Mutating a nanobody against C. elegans profilin-1

The starting design is a 118-residue nanobody that lays all three CDRs and part of its framework across the strands and adjoining helices of Caenorhabditis elegans profilin-1, an actin-binding protein. The structures and outcomes here are all model predictions, and experiments might show something different.

Target: MSGWNAYIDTMTAAAPSIKRCAIVGAADGSVWARTEADNVFKASEEELKTFVALFNDVTQVPAKGADIEGVHYVVPRTEESLIFGKKENTGFFAVKTKSAVLIAVYEGPNEVAAQVRKAVESMQTYLNNAGY

Starting nanobody: EVQLVESGGGLVQPGGSLTLSCAASGFTFDDWALAWYRQAPGKKRELVAGISSGGDTVYMDSVKGRFTISRDNAKNSVYLQMNSLRAEDTAVYYCAAPSPEGYGFDYWGQGTLVTVSS

Here is the predicted structure of the unmutated complex.
Amino acid sequence: MSGWNAYIDTMTAAAPSIKRCAIVGAADGSVWARTEADNVFKASEEELKTFVALFNDVTQVPAKGADIEGVHYVVPRTEESLIFGKKENTGFFAVKTKSAVLIAVYEGPNEVAAQVRKAVESMQTYLNNAGY
Amino acid sequence: EVQLVESGGGLVQPGGSLTLSCAASGFTFDDWALAWYRQAPGKKRELVAGISSGGDTVYMDSVKGRFTISRDNAKNSVYLQMNSLRAEDTAVYYCAAPSPEGYGFDYWGQGTLVTVSS
């Protein structure tokens, strides 16, 4: 079954610096797919519920930052459907589609971050066009 | 035009303290997260500390408890208080700000050198 796991594979292949990623429901943070095995995406159900709710008003996020997998990130800025954060040599990108939030956690400098953003936003566009 | 001007670097003994300052202009300072990066000789730039627009902070693990980032929105300034300095803290320190189209902290100043040496 190529279900939602195929989209995880597509994102990680497009940006190898992605260490972990997930597709979660925008309404409740339920996990539709995630990286597994050696690179398990380990966010709790409660954390994901809190995280996806940030998209209800992205303008408040830069004031307080965001938590993913128990790690706190500073959020430099946001866009209507994009939240990204930085901590040390790691970061995340999260984008909202009609029904889902895509989350990618990566390691590397800003040059790597551009590749991750492109991979996540390409999938965002694809899912939106497919009605998700 | 975004401008970030760092100051306060110098030579300090191990265990000493130093305060770095960054004067910022050319953007809406109150709305932006700001950061300090450093680059040691032969090393890549690394994020030392970040401060959100609302004052929430993030630190790299090796400086947590020793360094404190703060901001003064009235003066358009960000600070890095460095205590208990170690030889491995020797680096050029950069103040950094995000760009409107970027994916991190894309604007940097010229930097200020901190040397920790006995």
């Amino acid at each position: 079954m190529s279900g939602w796991n195929a989209y995880i594979d597509t994102m990680t292949a497009a940006a190898p610096s992605i260490k972990r990623c997930a597709i979660v429901g925008a309404a409740d943070g339920s996990v539709w797919a995630r990286t597994e095995a050696d690179n398990v995406f380990k966010a709790s159900e409660e954390e994901l519920k809190t995280f996806v709710a940030l998209f209800n008003d992205v303008t408040q996020v830069p004031a307080k930052g965001a938590d993913i997998e128990g790690v706190h990130y500073v959020v430099p800025r946001t866009e209507e459907s994009l939240i990204f954060g930085k901590k040390e040599n790691t970061g995340f990108f999260a984008v909202k589609t009609k029904s889902a939030v895509l989350i990618a956690v990566y390691e590397g400098p800003n040059e790597v971050a551009a590749q991750v953003r492109k991979a996540v936003e390409s999938m965002q566009t694809y899912l939106n066009n497919a009605g998700y | 035009e975004v401008q970030l001007v760092e100051s306060g670097g110098g030579l300090v003994q191990p265990g000493g303290s130093l305060t770095l300052s960054c004067a910022a202009s050319g953007f809406t300072f109150d709305d932006w997260a700001l950061a300090w990066y450093r680059q040691a000789p032969g090393k890549k730039r690394e994020l030392v500390a970040g401060i959100s627009s609302g004052g929430d902070t993030v630190y790299m693990d090796s400086v947590k408890g020793r360094f404190t980032i703060s901001r003064d929105n009235a003066k358009n300034s960000v600070y890095l208080q460095m205590n208990s300095l170690r030889a491995e803290d020797t680096a050029v320190y950069y103040c950094a700000a995000p760009s409107p189209e970027g994916y991190g902290f894309d604007y940097w100043g010229q930097g200020t050198l901190v040397t920790v040496s006995s």

Numbering runs sequentially along each chain, with no antibody scheme. CDR2 lies against target P62 to K64 and H72 to V74, while framework residues meet target K86 to E88. Binder A33, P98 and F105 gather around target P76, the CDR3 backbone hydrogen-bonds to target R77, and binder Y103 reaches target F93 and R117.

The first design is W32Y/S99R. In CDR1, W32 grazes target P76, and in CDR3, S99 makes a backbone hydrogen bond with R77. Our model suggests that the pair hinders recognition, so it is dropped. Y32 finds no steady partner and R99 keeps the bond. A positive charge near target R77 may be unwelcome, though neither mutation is isolated.

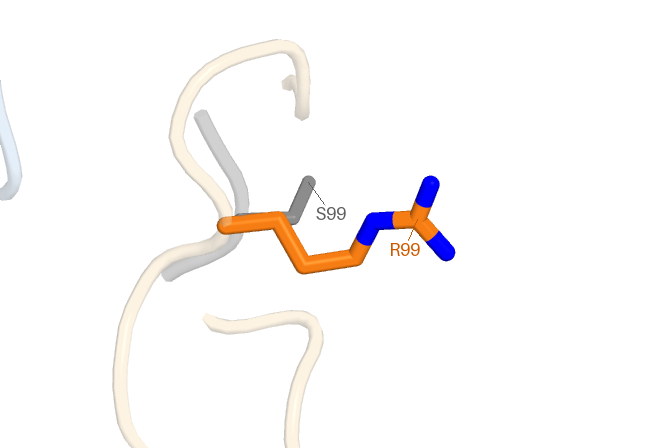
S99R, with the old side chain gray and the new one orange; target residues, blue when shown, are too distant to appear. Dashes in these pictures mark polar contacts in a single prediction; the discussion ignores those that don't recur across predictions.

W32Y/P100Y combines the same CDR1 mutation with a change at P100, another backbone partner of R77. It renders the binder far less potent in the prediction. No reliable pose emerges, so there are no contacts to read, but the proline may help shape the loop, or tyrosine may be too bulky here.

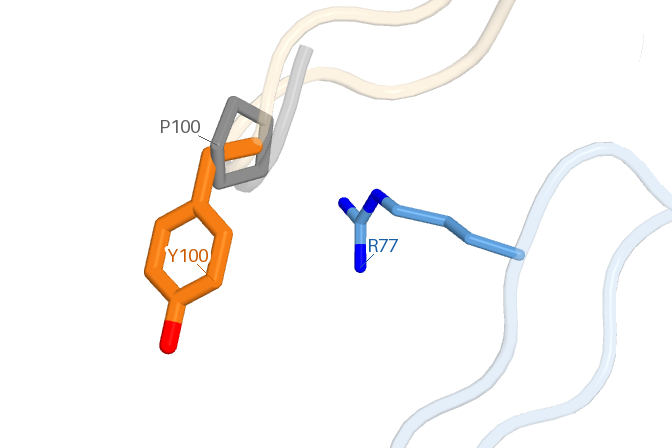
P100Y beside target R77.

W32Y/E101D/G102S moves along CDR3, where E101 brushes R77 and G102 bonds to it through the backbone. Grafting these onto the starting design loosens its predicted grip. All three positions keep their contacts, and Y103 gains one with target E79, so the contacts do not explain the loss.

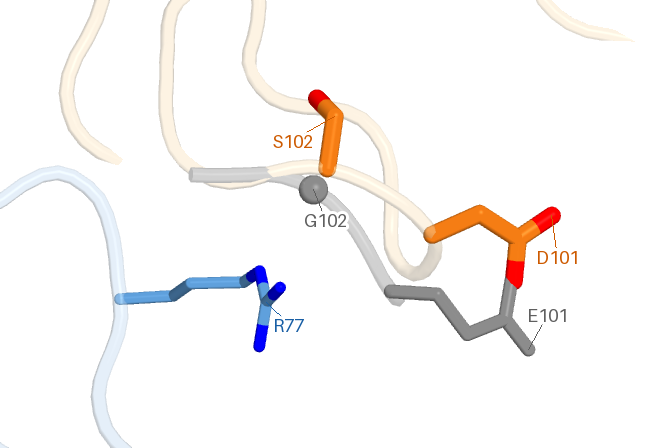
G102S and E101D beside target R77.

W32Y/G102D again replaces the tryptophan near P76, and puts aspartate at the glycine that bonds to R77. The model suggests poorer recognition and cannot place the binder with confidence. Both replacements of G102 fare worse, which hints that this turn needs glycine, although W32Y accompanies both.

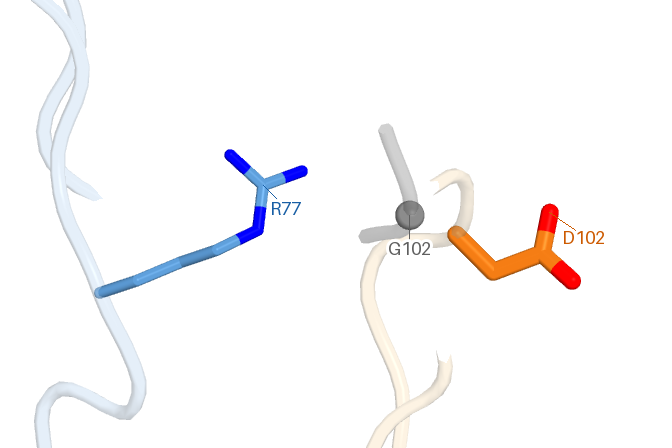
G102D beside target R77.

D31T/W32Y/S52G spans CDR1 and CDR2. D31 has no steady contact, W32 grazes P76, and S52 rests on target A63 and hydrogen-bonds to its backbone. These mutations make the binder far more potent in the model, and this becomes the working design. T31 now brushes P62, Y32 lies against R77, and G52 gives up the serine's bond for light contact with P62, A63 and V74. Binder A33 gains a backbone-to-backbone hydrogen bond with P76, and P98 meets R77. Removing the serine side chain plausibly lets the loops settle more snugly, though the three mutations share the credit.

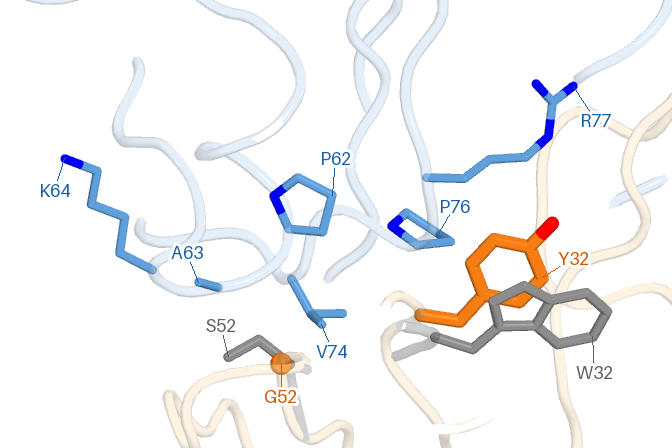
S52G and W32Y with target P62, A63, K64, V74, P76 and R77.

I51V/S53T/G55D stays within CDR2. I51 skims target V74, S53 hydrogen-bonds to the backbones of P62 and A63, and G55 just reaches A63. Adding these leaves the predicted grip about the same, and they are not kept. T53 preserves both bonds and leans on P62, and binder V58 picks up K87, but G54 loses its backbone bond to A63. The gains and the loss may cancel.

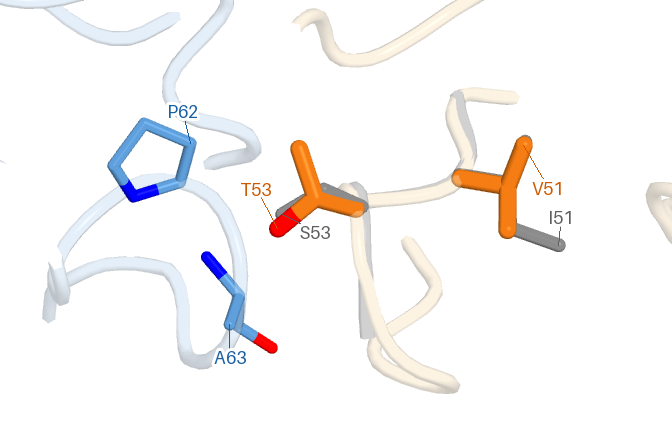
S53T and I51V with target P62 and A63.

T31D/G52S/S53Y restores two starting residues at lightly touching positions near P62, and puts a ring in place of the hydrogen-bonding S53. Our model suggests that this greatly hinders recognition. S52 recovers its bond to A63, but Y53 loses both of the bonds at its position and only skims the target. Tyrosine is probably too large for this spot, and the reversions may cost something too.

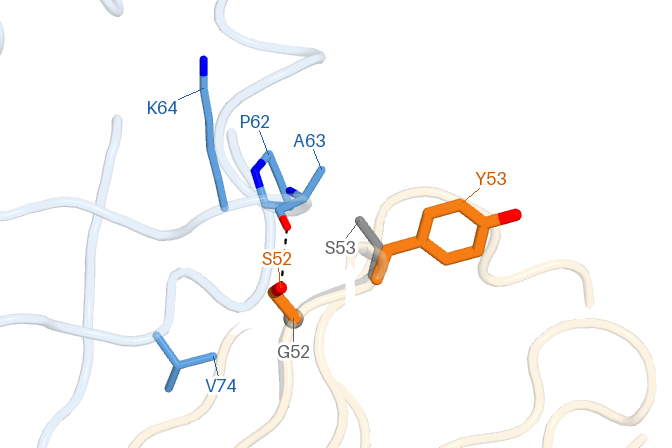
G52S and S53Y with target P62, A63, K64 and V74.

T31D/A33G/G52S makes the same reversions and trims A33, which sits on P76 and bonds to its backbone. The binder comes out far less potent by prediction, with no dependable pose. Losing the methyl group could weaken the seat for P76, but that cannot be separated from the reversions.

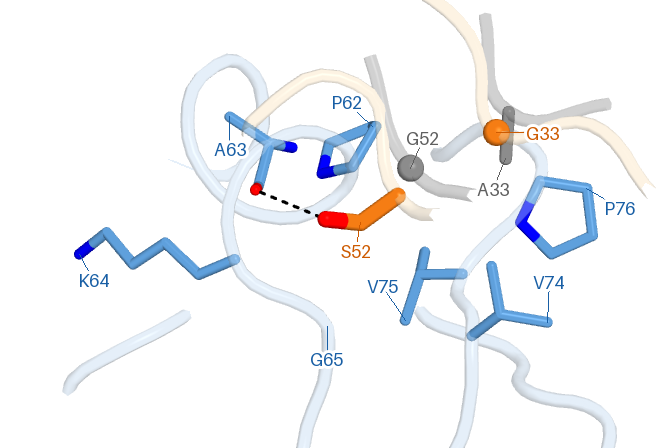
G52S and A33G with target P62 to G65 and V74 to P76.

T31D/G52S/Y103W joins those reversions to a larger ring at Y103, which lies against target F93 and R117. Grafting this onto the working design sharply loosens its modelled grip, and again the placement is uncertain. Tryptophan may not fit, but all three designs carrying T31D/G52S fall heavily, so the shared pair is a likely contributor.

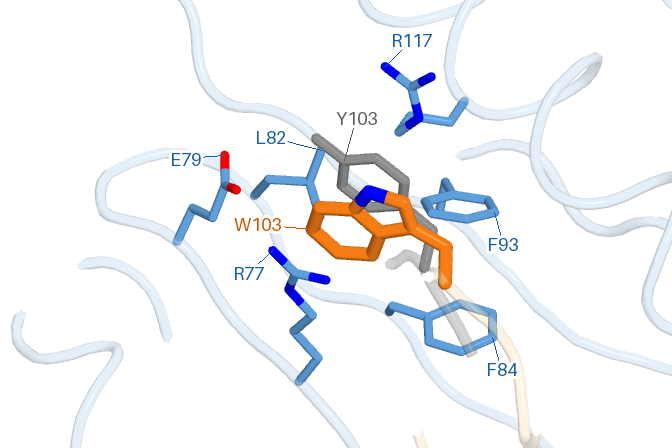
Y103W among target R77, E79, L82, F84, F93 and R117.

I51V alone shortens a side chain that only skims V74. The model suggests enhanced recognition, and the mutation joins the working design. V51 touches V74 just as lightly, while binder V58 gains contact with K87, as it did when I51V came with two other mutations. The effect looks indirect, perhaps a small adjustment in how CDR2 sits, which those companions may have offset.

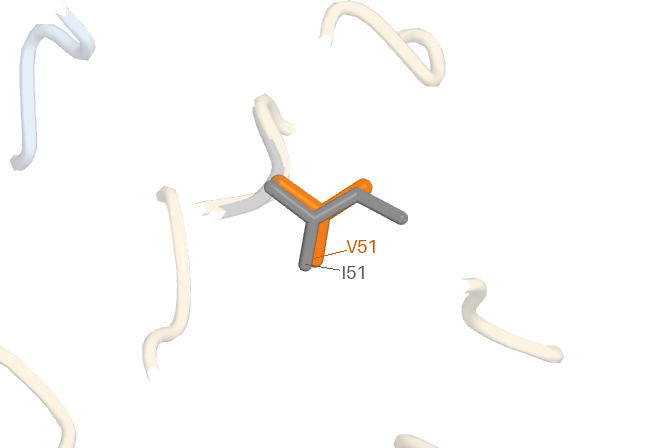
I51V, with no target residue near enough to draw.

S53T/P100D changes the serine that bonds to P62 and A63 and the proline whose backbone bonds to R77. It renders the binder neither clearly more nor less potent in the model, and is set aside. Those bonds survive, T53 adds packing against P62, and binder E101 and Y103 gain contacts with target R117 and E79, respectively. Extra contacts need not bring a benefit, and proline itself appears dispensable at position 100.

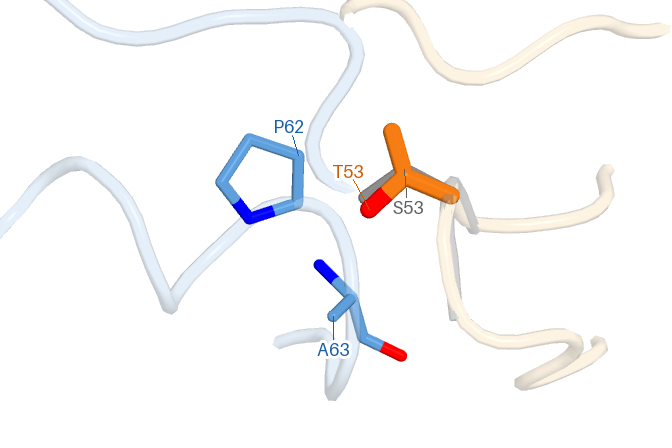
S53T beside target P62 and A63.

L34M/S53T/G55D alters L34, which has no steady target contact, along with the bonding S53 and the glycine that brushes A63. The computed grip is essentially unchanged, so the working design stands. M34 makes no lasting contact, D55 only grazes A63, and T53 again rests on P62. The interface seems simply to tolerate them.

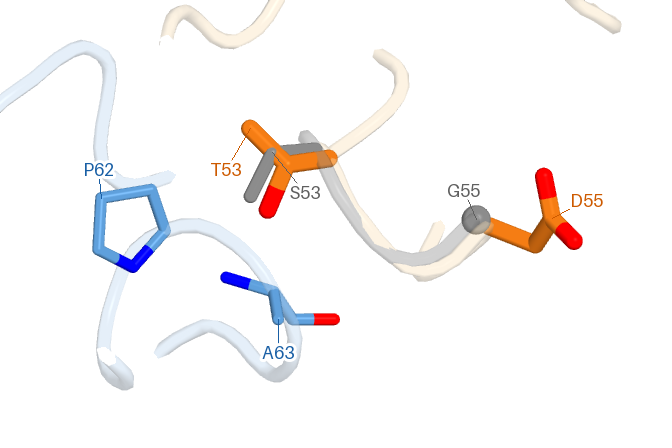
S53T and G55D with target P62 and A63.

L34M/G55D/S99K takes the two peripheral mutations and adds lysine at S99, a backbone partner of R77. Our model suggests that this hinders recognition. K99 keeps its bond and CDR2 gains contacts with P62 and A63, but V58 comes off K87, binder D61 loses its backbone bond with E88, and the binder's own K64 approaches the like-charged target K87. Since L34M and G55D were just tolerated, suspicion falls on the lysine, echoing the design with S99R.

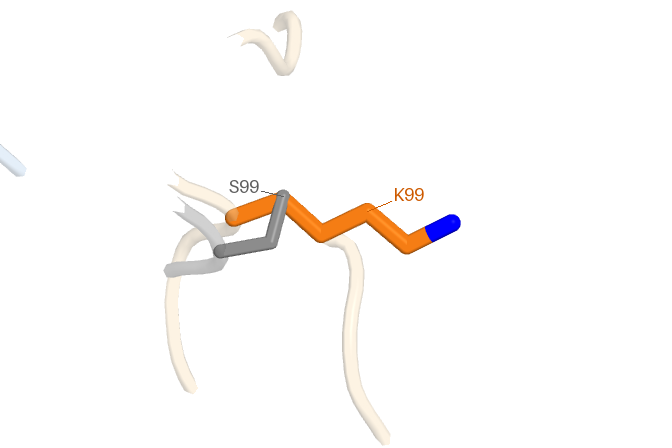
S99K, with no target residue near enough to draw.

L34M/S53T/G54A/P100D revisits the noncontacting L34 and the hydrogen-bonding S53 and P100, and adds a methyl group at G54, whose backbone bonds to that of A63. Grafting these on slightly improves the predicted grip, and all four are kept. A54 trades that bond for packing against A63, T53 rests on P62 with its bonds intact, D100 still bonds to R77, and M34 has no steady partner. Closer packing at the target helix may explain the small gain, though G54A is never tested alone.

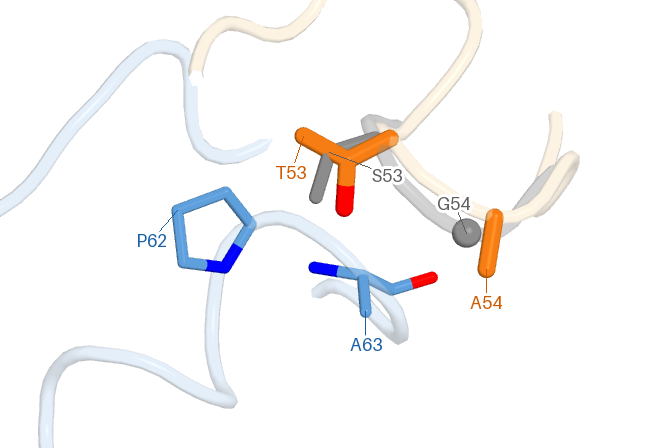
S53T and G54A with target P62 and A63.

This last design, D31T/W32Y/L34M/I51V/S52G/S53T/G54A/P100D relative to the start, is the best overall. It is predicted to bind far better than the starting nanobody, and its modelled interface is confident.

Final nanobody: EVQLVESGGGLVQPGGSLTLSCAASGFTFDTYAMAWYRQAPGKKRELVAGVGTAGDTVYMDSVKGRFTISRDNAKNSVYLQMNSLRAEDTAVYYCAAPSDEGYGFDYWGQGTLVTVSS

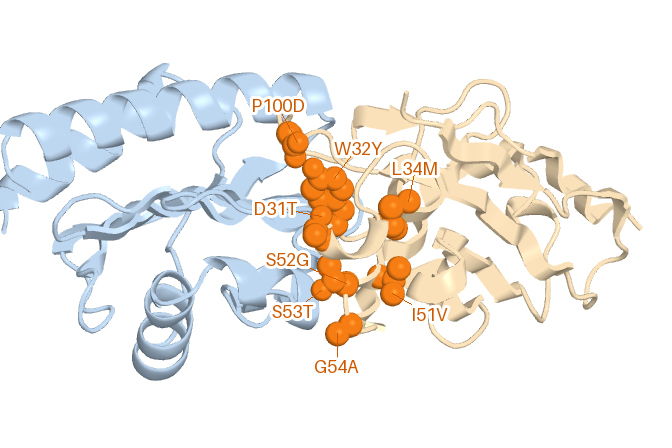
The final complex, with the target pale blue, the binder pale orange and side chains that differ from the start as orange spheres.

The predictions favor a binder that closes around target P76 and R77, with alanine at binder position 33, tyrosine at 32, proline at 98 and backbone hydrogen bonds from 99, 100 and 102. Against target P62 and A63 they favor small residues: glycine at 52, serine or threonine at 53, and glycine or alanine at 54, with valine preceding them at 51. The largest gain belongs to T31, Y32 and G52 as a set. The aromatic Y103 and F105, hydrophobic L47, V58 and M60, and acidic D56 and D61 carry the rest of the modelled interface, though of these only Y103 is ever mutated. With the caution that each comes from combined mutations, the predictions argue against restoring D31 and S52, removing the methyl at 33, placing tyrosine at 53 or 100, replacing G102, or putting a positive charge at 99.